# Nanobody recognition of a DUF6950 domain-containing protein

The target is a DUF6950 domain-containing protein from Methylocella silvestris.

Target sequence: MTLEDYLRAAAARPFRWGECDCCLFVADWIKAVHGFDVANGWRGAYSDERGARRALVMSGGLVRLMSLRMQAHGLAPTDTPRPGDIGVVEATAGATAAIRGGRGWICKTPEGIGASPFRVIGAWSI

Starting nanobody, numbered sequentially rather than by an antibody scheme: QVQLVESGGGLVQAGGSLRLSCAASGRTSDIYYVGWFRQAQGKEREFVATILFLAEITYYTNSVKGRFTISRDDATNTVYLQMNSLKPEDTAIYYCAASRSPIWNGGDSPSDYDYWGQGTQVTVSS

Structure prediction before any mutation:
Amino acid sequence: MTLEDYLRAAAARPFRWGECDCCLFVADWIKAVHGFDVANGWRGAYSDERGARRALVMSGGLVRLMSLRMQAHGLAPTDTPRPGDIGVVEATAGATAAIRGGRGWICKTPEGIGASPFRVIGAWSI
Amino acid sequence: QVQLVESGGGLVQAGGSLRLSCAASGRTSDIYYVGWFRQAQGKEREFVATILFLAEITYYTNSVKGRFTISRDDATNTVYLQMNSLKPEDTAIYYCAASRSPIWNGGDSPSDYDYWGQGTQVTVSS
């Protein structure tokens, strides 16, 4: 599956916390590429933004959670992310999971797919 | 606020090529993606291709995949549609359209776009 095909499909899915949200958008892309689920145990574990934020706080924050999950699945960090790689970026509302595009970072939001240059906090090759 | 001007249309024999240009002027910093649509006589306006600027992600309607390429020249604020292997069925008025929305939901509906060009005629003879 190409990134373009994935993004069109993801744009058609409604945003829902715990089912299709900013973090699961990235996890689903990794699953499409590699067949394993870095979000195992998180799907359905929360149903709104407050629940998602609480779960992230209890896990030590998004960057730490992502680092541990990527390491557990053998996905190496990178300083030079390429299109299709993933990361944690500094968005307006705080740290968020994203997919690397050609020149910016792609996020799933309640309104749809957004793209922006965003400052990268951490990135991984997939 | 934003003006779009198409050029490059004309008469071409089947199997030939044309390159359409969509030049944007005015407050172009608010434009996040551009699409091409076409309207054949007696038919509804249909989606052809779209490009999301920061992600550098492109999409095409199935009937033009592999034959048409949408691209952007950042330096001149111009989006191109390279049309190869043209068929009589490609005969239409081609319109470019631009969206101010930072949120992208596929870009294949006319309602996604805020600004429209005047159109340029493409005629493909058998």

All structures and binding outcomes here are computed, not measured, and may be mistaken.

## E56->Q + I103->N

The binder is changed by E56->Q + I103->N, and predicted binding is impaired. In the starting design, binder E56 in CDR2 forms a salt bridge with target R103, while binder I103 in CDR3 rests against target E111 and G112. The candidate cannot be placed reliably. Losing the charge, the hydrophobic side chain or both could account for this.

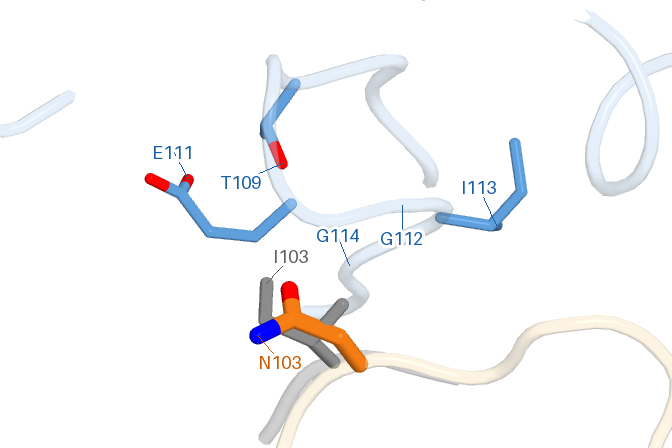
Binder I103->N near target E111, G112 and I113, with the old side chain gray, the new one orange and target residues blue. Throughout, dashed lines are the polar contacts of just the one model drawn; the text goes by what most predictions agree on, which may be fewer bonds.

## A55->V + D108->E

In the A55->V + D108->E candidate, modelled binding is about as strong as in the working design. Binder V55 keeps alanine's backbone hydrogen bond to target G102 and its contact with target I106, and also reaches target G101. Binder E108 preserves the salt bridge to target R8, though binder L54 loses contact with target A115. The swaps appear tolerated, but neither is kept.

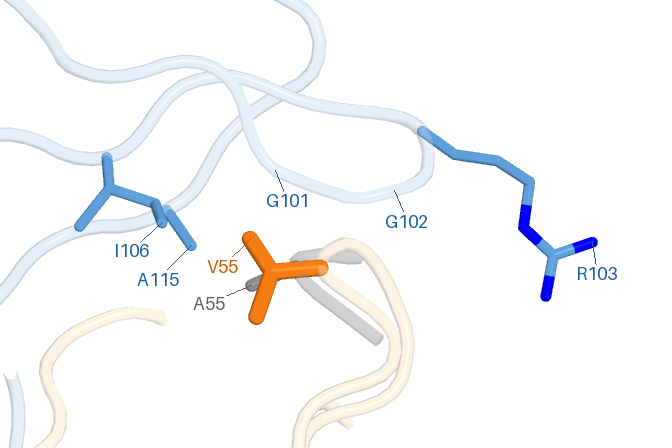
Binder A55->V beside target G101, G102 and I106.

## L52->V + N105->L

When L52->V + N105->L enters the working design, predicted binding declines. Binder L52 has no lasting target contact, whereas binder N105 hydrogen-bonds to the backbone of target E111. A leucine side chain cannot make that bond, a plausible cause, although the new binding geometry is uncertain and the swap at 52 may also matter.

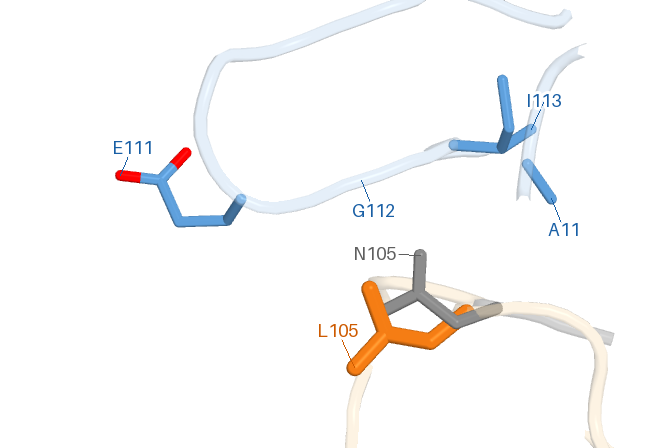
Binder N105->L near target A11, E111 and G112.

## Y59->R + G106->M

Y59->R + G106->M greatly weakens predicted affinity. Binder Y59 lies against the helical target residues E4 and R8 and hydrogen-bonds to their backbone, while binder G106 only grazes target R8 and A11. No dependable complex emerges. Arginine removes the ring and may be repelled by target R8, and methionine may crowd the same helix.

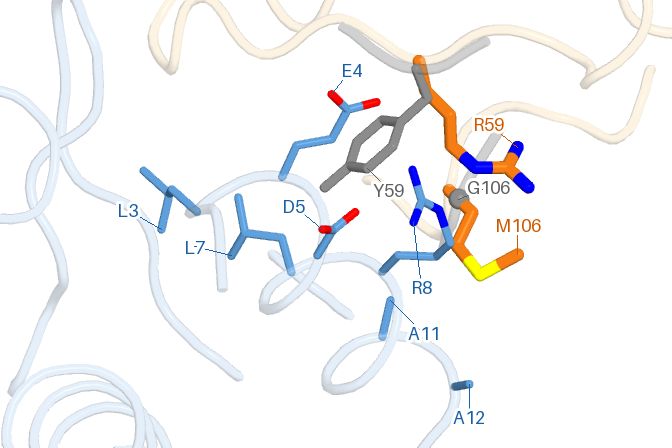
Binder Y59->R + G106->M with target E4, R8 and A11.

## Y59->R + D108->Y

The computed outcome for Y59->R + D108->Y, compared with the working design, is a loss. Binder Y59 and D108 both engage target R8, by packing and by a salt bridge respectively. The candidate's placement is unresolved, but adding a positive charge while removing a negative one may suit this arginine poorly.

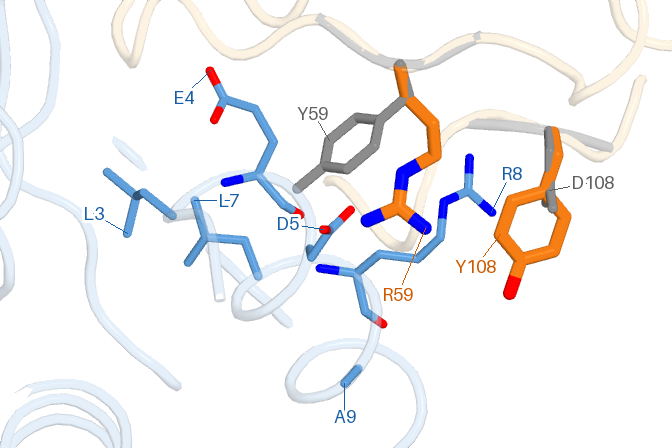
Binder Y59->R + D108->Y, overlaid on the earlier pose, near target E4 and R8.

## L52->R + A55->R + E56->V + G106->V

With L52->R + A55->R + E56->V + G106->V, the modelled association seems to deteriorate sharply. The small binder A55 had fitted against target I106, and binder E56 had paired with target R103. Removing that acid and adding two arginines could bring both crowding and repulsion, but no trustworthy structure is available to show it.

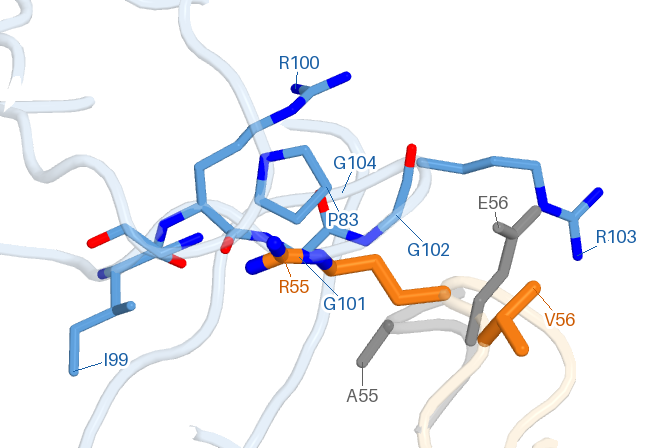
Binder A55->R + E56->V, overlaid on the earlier pose, beside target G101, G102 and R103.

## T58->S + D108->F

The binder receives T58->S + D108->F, and predicted binding is enhanced. Binder position 58 only brushes target E4 before and after. Binder F108 trades the salt bridge with target R8 for packing against it, and an aromatic ring can suit arginine's flat, charged end.

Elsewhere, binder W104 gains contact with target R8, binder K65 brings a like charge near that arginine, and binder I57 leaves target L7. The new ring is a plausible source of the gain, though it is not tested alone. This candidate becomes the working design.

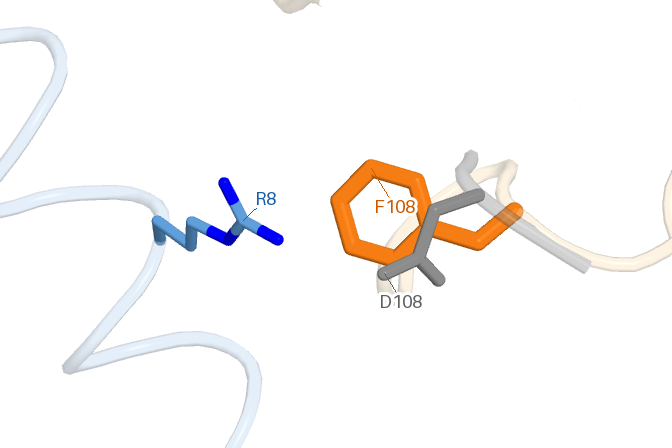
Binder D108->F beside target R8.

## S99->G + R100->D + G107->L + S111->G

In the S99->G + R100->D + G107->L + S111->G candidate, binding is predicted to be stronger than in the working design. None of these CDR3 positions holds a steady target contact before or after, so the effect may come through loop shape. Binder I103 now meets target G114, and binder W104 exchanges target R8 and A11 for the strand residues G114 and A115. All four swaps carry forward.

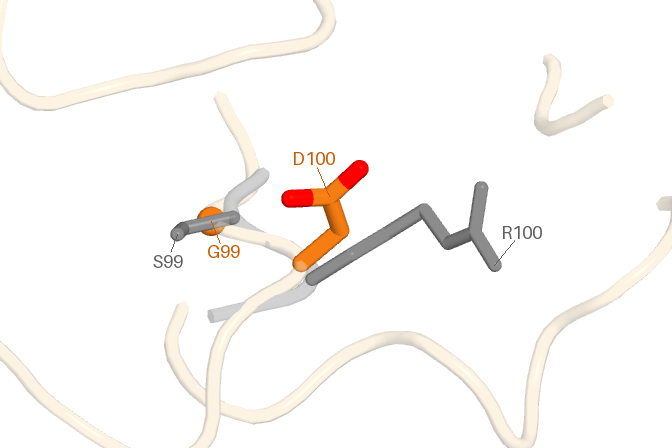
Binder S99->G + R100->D, with no target residue close enough to draw.

## I57->V + P102->S

When I57->V + P102->S is introduced, computed binding holds steady. Binder V57 still touches target E4 but exchanges target L3 for L7. Binder S102 retains proline's hydrogen bond to target A115, which runs between backbones and needs no particular side chain. Binder W104 shifts from target G114 and A115 to A11. With no net benefit, the working design stays unchanged.

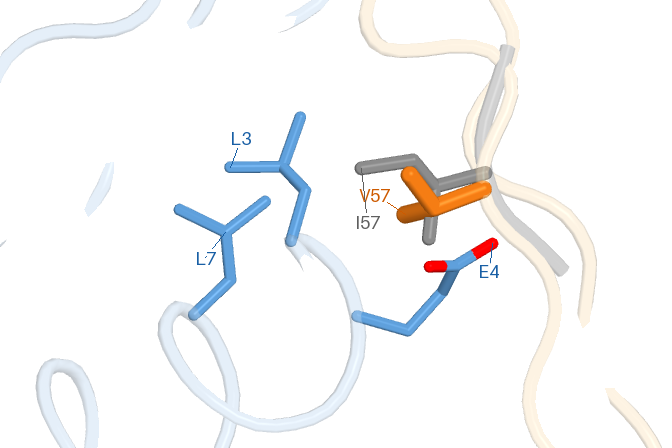
Binder I57->V among target L3, E4 and L7.

## A55->P + N105->G

A55->P + N105->G severely weakens expected affinity. Binder A55 had hydrogen-bonded to the backbone of target G102, and binder N105 to that of target E111. Proline restricts the main chain and lacks an amide hydrogen, while glycine removes asparagine's polar side chain. Both attachments may suffer, although the candidate's position on the target is unclear.

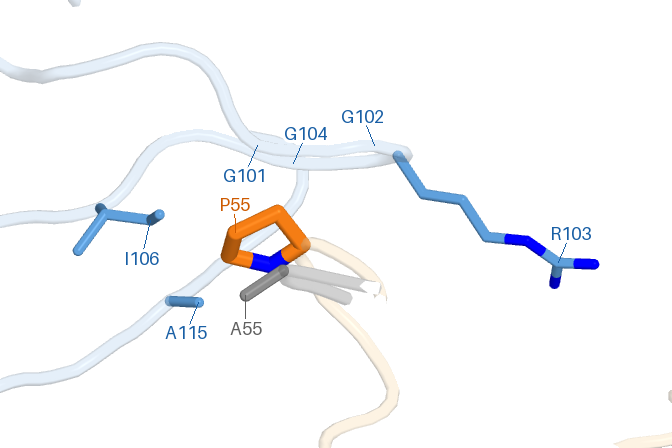
Binder A55->P, overlaid on the earlier pose, near target G102 and I106.

## L54->I + Y59->H + P102->A + W104->F

The predicted outcome for L54->I + Y59->H + P102->A + W104->F is a large loss against the working design. Binder L54 had formed backbone bonds with target R103 and G104, binder P102 with target A115, and binder W104 with target I113. Binder Y59 had held target E4.

No convincing arrangement is found for the candidate. Smaller rings and altered branching may loosen the fit around these bonds, but the individual effects cannot be separated.

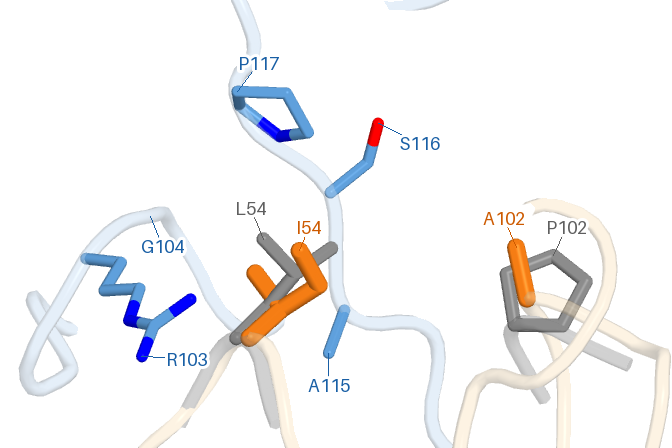
Binder L54->I + P102->A near target R103, G104, A115 and S116.

## A55->R + W104->D

With A55->R + W104->D, the computed association seems to deteriorate greatly. Binder W104 had covered target I113, G114 and A115, a largely nonpolar stretch offering aspartate no countercharge. Arginine may also be too long for the place binder A55 occupies beside target I106. Both explanations are inferred from the old contacts, since the new complex is poorly defined.

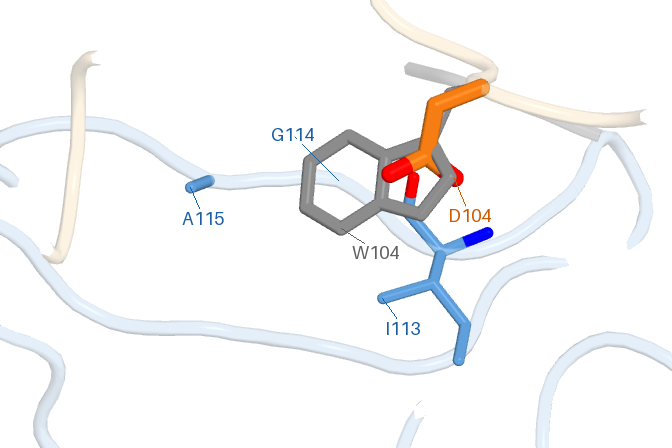
Binder W104->D, overlaid on the earlier pose, beside target I113, G114 and A115.

## G106->N + D112->G

The binder is changed by G106->N + D112->G, and a large enhancement in predicted binding follows. Neither position steadily touches the target in either form. However, binder W104 gains contact with target I106, and binder I103 gains target I113 while releasing target E111 and G114.

A reshaped CDR3 may bring hydrophobic side chains together more effectively, though these shifts do not clearly explain so large a gain. Both swaps join the working design.

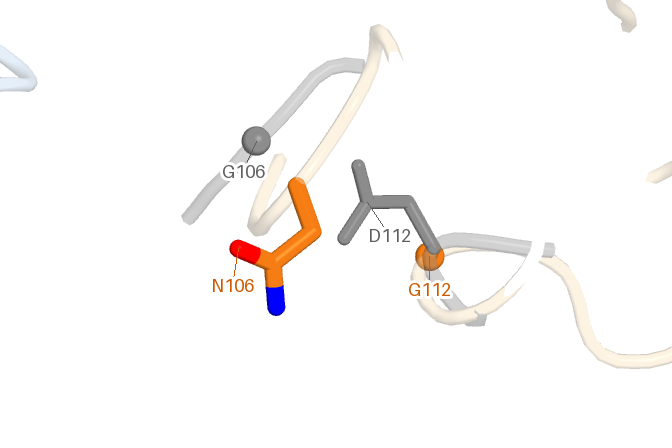
Binder G106->N + D112->G, with no target residue near enough to show.

## A55->S + Y59->L

In the A55->S + Y59->L candidate, modelled binding is far weaker than in the working design. Binder S55 preserves alanine's contacts. Binder L59 still touches target E4 but loses tyrosine's hydrogen bond to it and the packing against target R8.

A new hydrogen bond from binder F53 to target R103 and contact between binder I57 and target L7 do not compensate. The contacts point toward the missing tyrosine, without excluding a cost from serine.

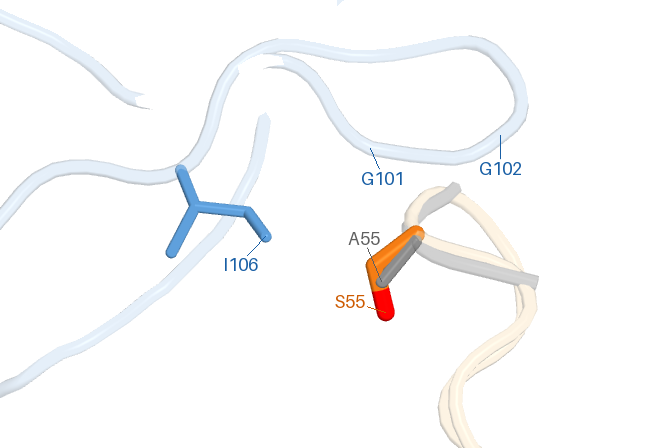
Binder A55->S beside target G101, G102 and I106.

## A55->N + I103->E

When A55->N + I103->E enters the working design, predicted binding declines steeply. Binder A55 had rested against target I106, and binder I103 against target G112 and I113. The candidate has no well-determined fit, but burying an amide and an acid beside these isoleucines would probably carry a cost in lost hydration.

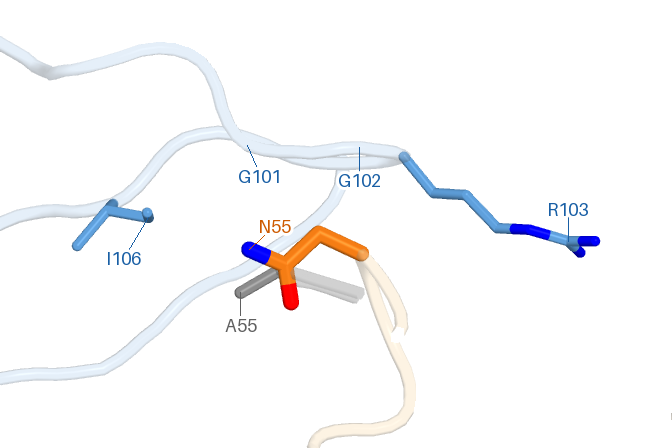
Binder A55->N, overlaid on the earlier pose, near target G102 and I106.

## E56->G + I103->Y

E56->G + I103->Y weakens computed affinity. Binder G56 loses the salt bridge to target R103 and merely skims target G102. Binder Y103 keeps target G112 and reaches target T109 and E111, but gives up target I113. Either the lost ion pair or the lost hydrophobic contact could explain the decline.

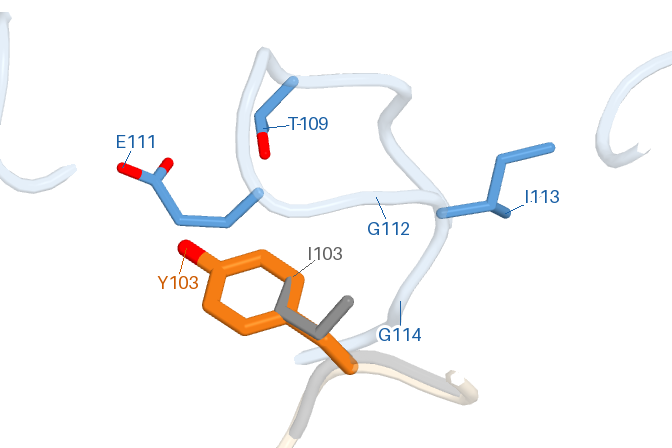
Binder I103->Y near target T109, E111, G112 and I113.

## A55->L + F108->L

The expected binding outcome for A55->L + F108->L is a large loss, so the working design stands. Binder A55 had fitted against target I106 and binder F108 against target R8, and the new contacts cannot be assigned with confidence. Leucine may be too long at 55, where valine was tolerated, and it offers no aromatic face at 108.

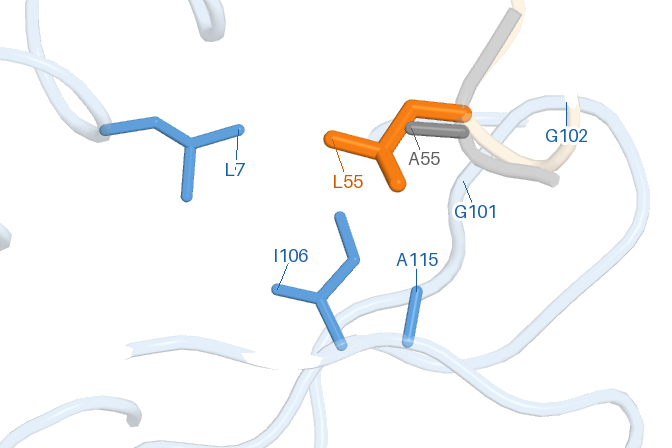
Binder A55->L among target L7, G102, I106 and A115.

## What this target wants from a binder

The best design carries T58->S + S99->G + R100->D + G106->N + G107->L + D108->F + S111->G + D112->G. It is predicted to bind far better than the start, with a confidently modelled interface.

Final sequence: QVQLVESGGGLVQAGGSLRLSCAASGRTSDIYYVGWFRQAQGKEREFVATILFLAEISYYTNSVKGRFTISRDDATNTVYLQMNSLKPEDTAIYYCAAGDSPIWNNLFSPGGYDYWGQGTQVTVSS

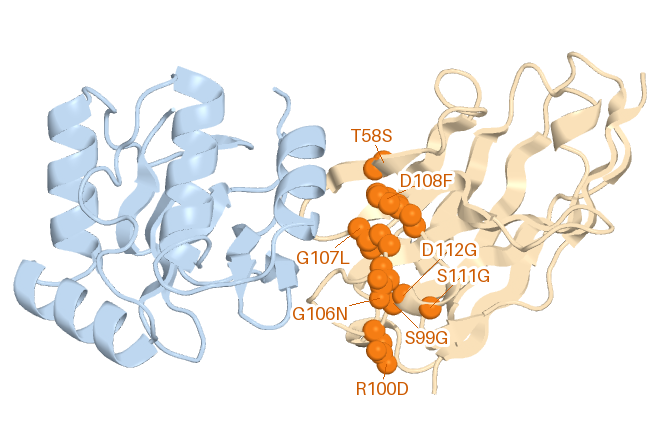
The final complex, with the target pale blue, the binder pale orange and side chains that differ from the start as orange spheres.

In CDR2, the predictions favor backbone pairing of binder L54 and a compact residue at 55 with target G102 to G104. Acids at binder 56 and framework position 74 complement target R103. On the target helix, they favor an aliphatic residue at binder 57, tyrosine at 59 for packing and hydrogen bonding, and phenylalanine at 108 against target R8.

In CDR3, they favor hydrophobic I103 and the broad ring of W104 along target G112 to A115, secured by hydrogen bonds from binder positions 102, 104 and 105. Nearby loop positions that make no steady contact also offer predicted gains, probably by adjusting how these anchors sit.

The predictions disfavor candidates that put long, polar or proline residues at binder 55, remove the acid at 56, or replace Y59, I103, W104 or N105. Because every candidate combines swaps, these preferences remain inferences about the individual positions.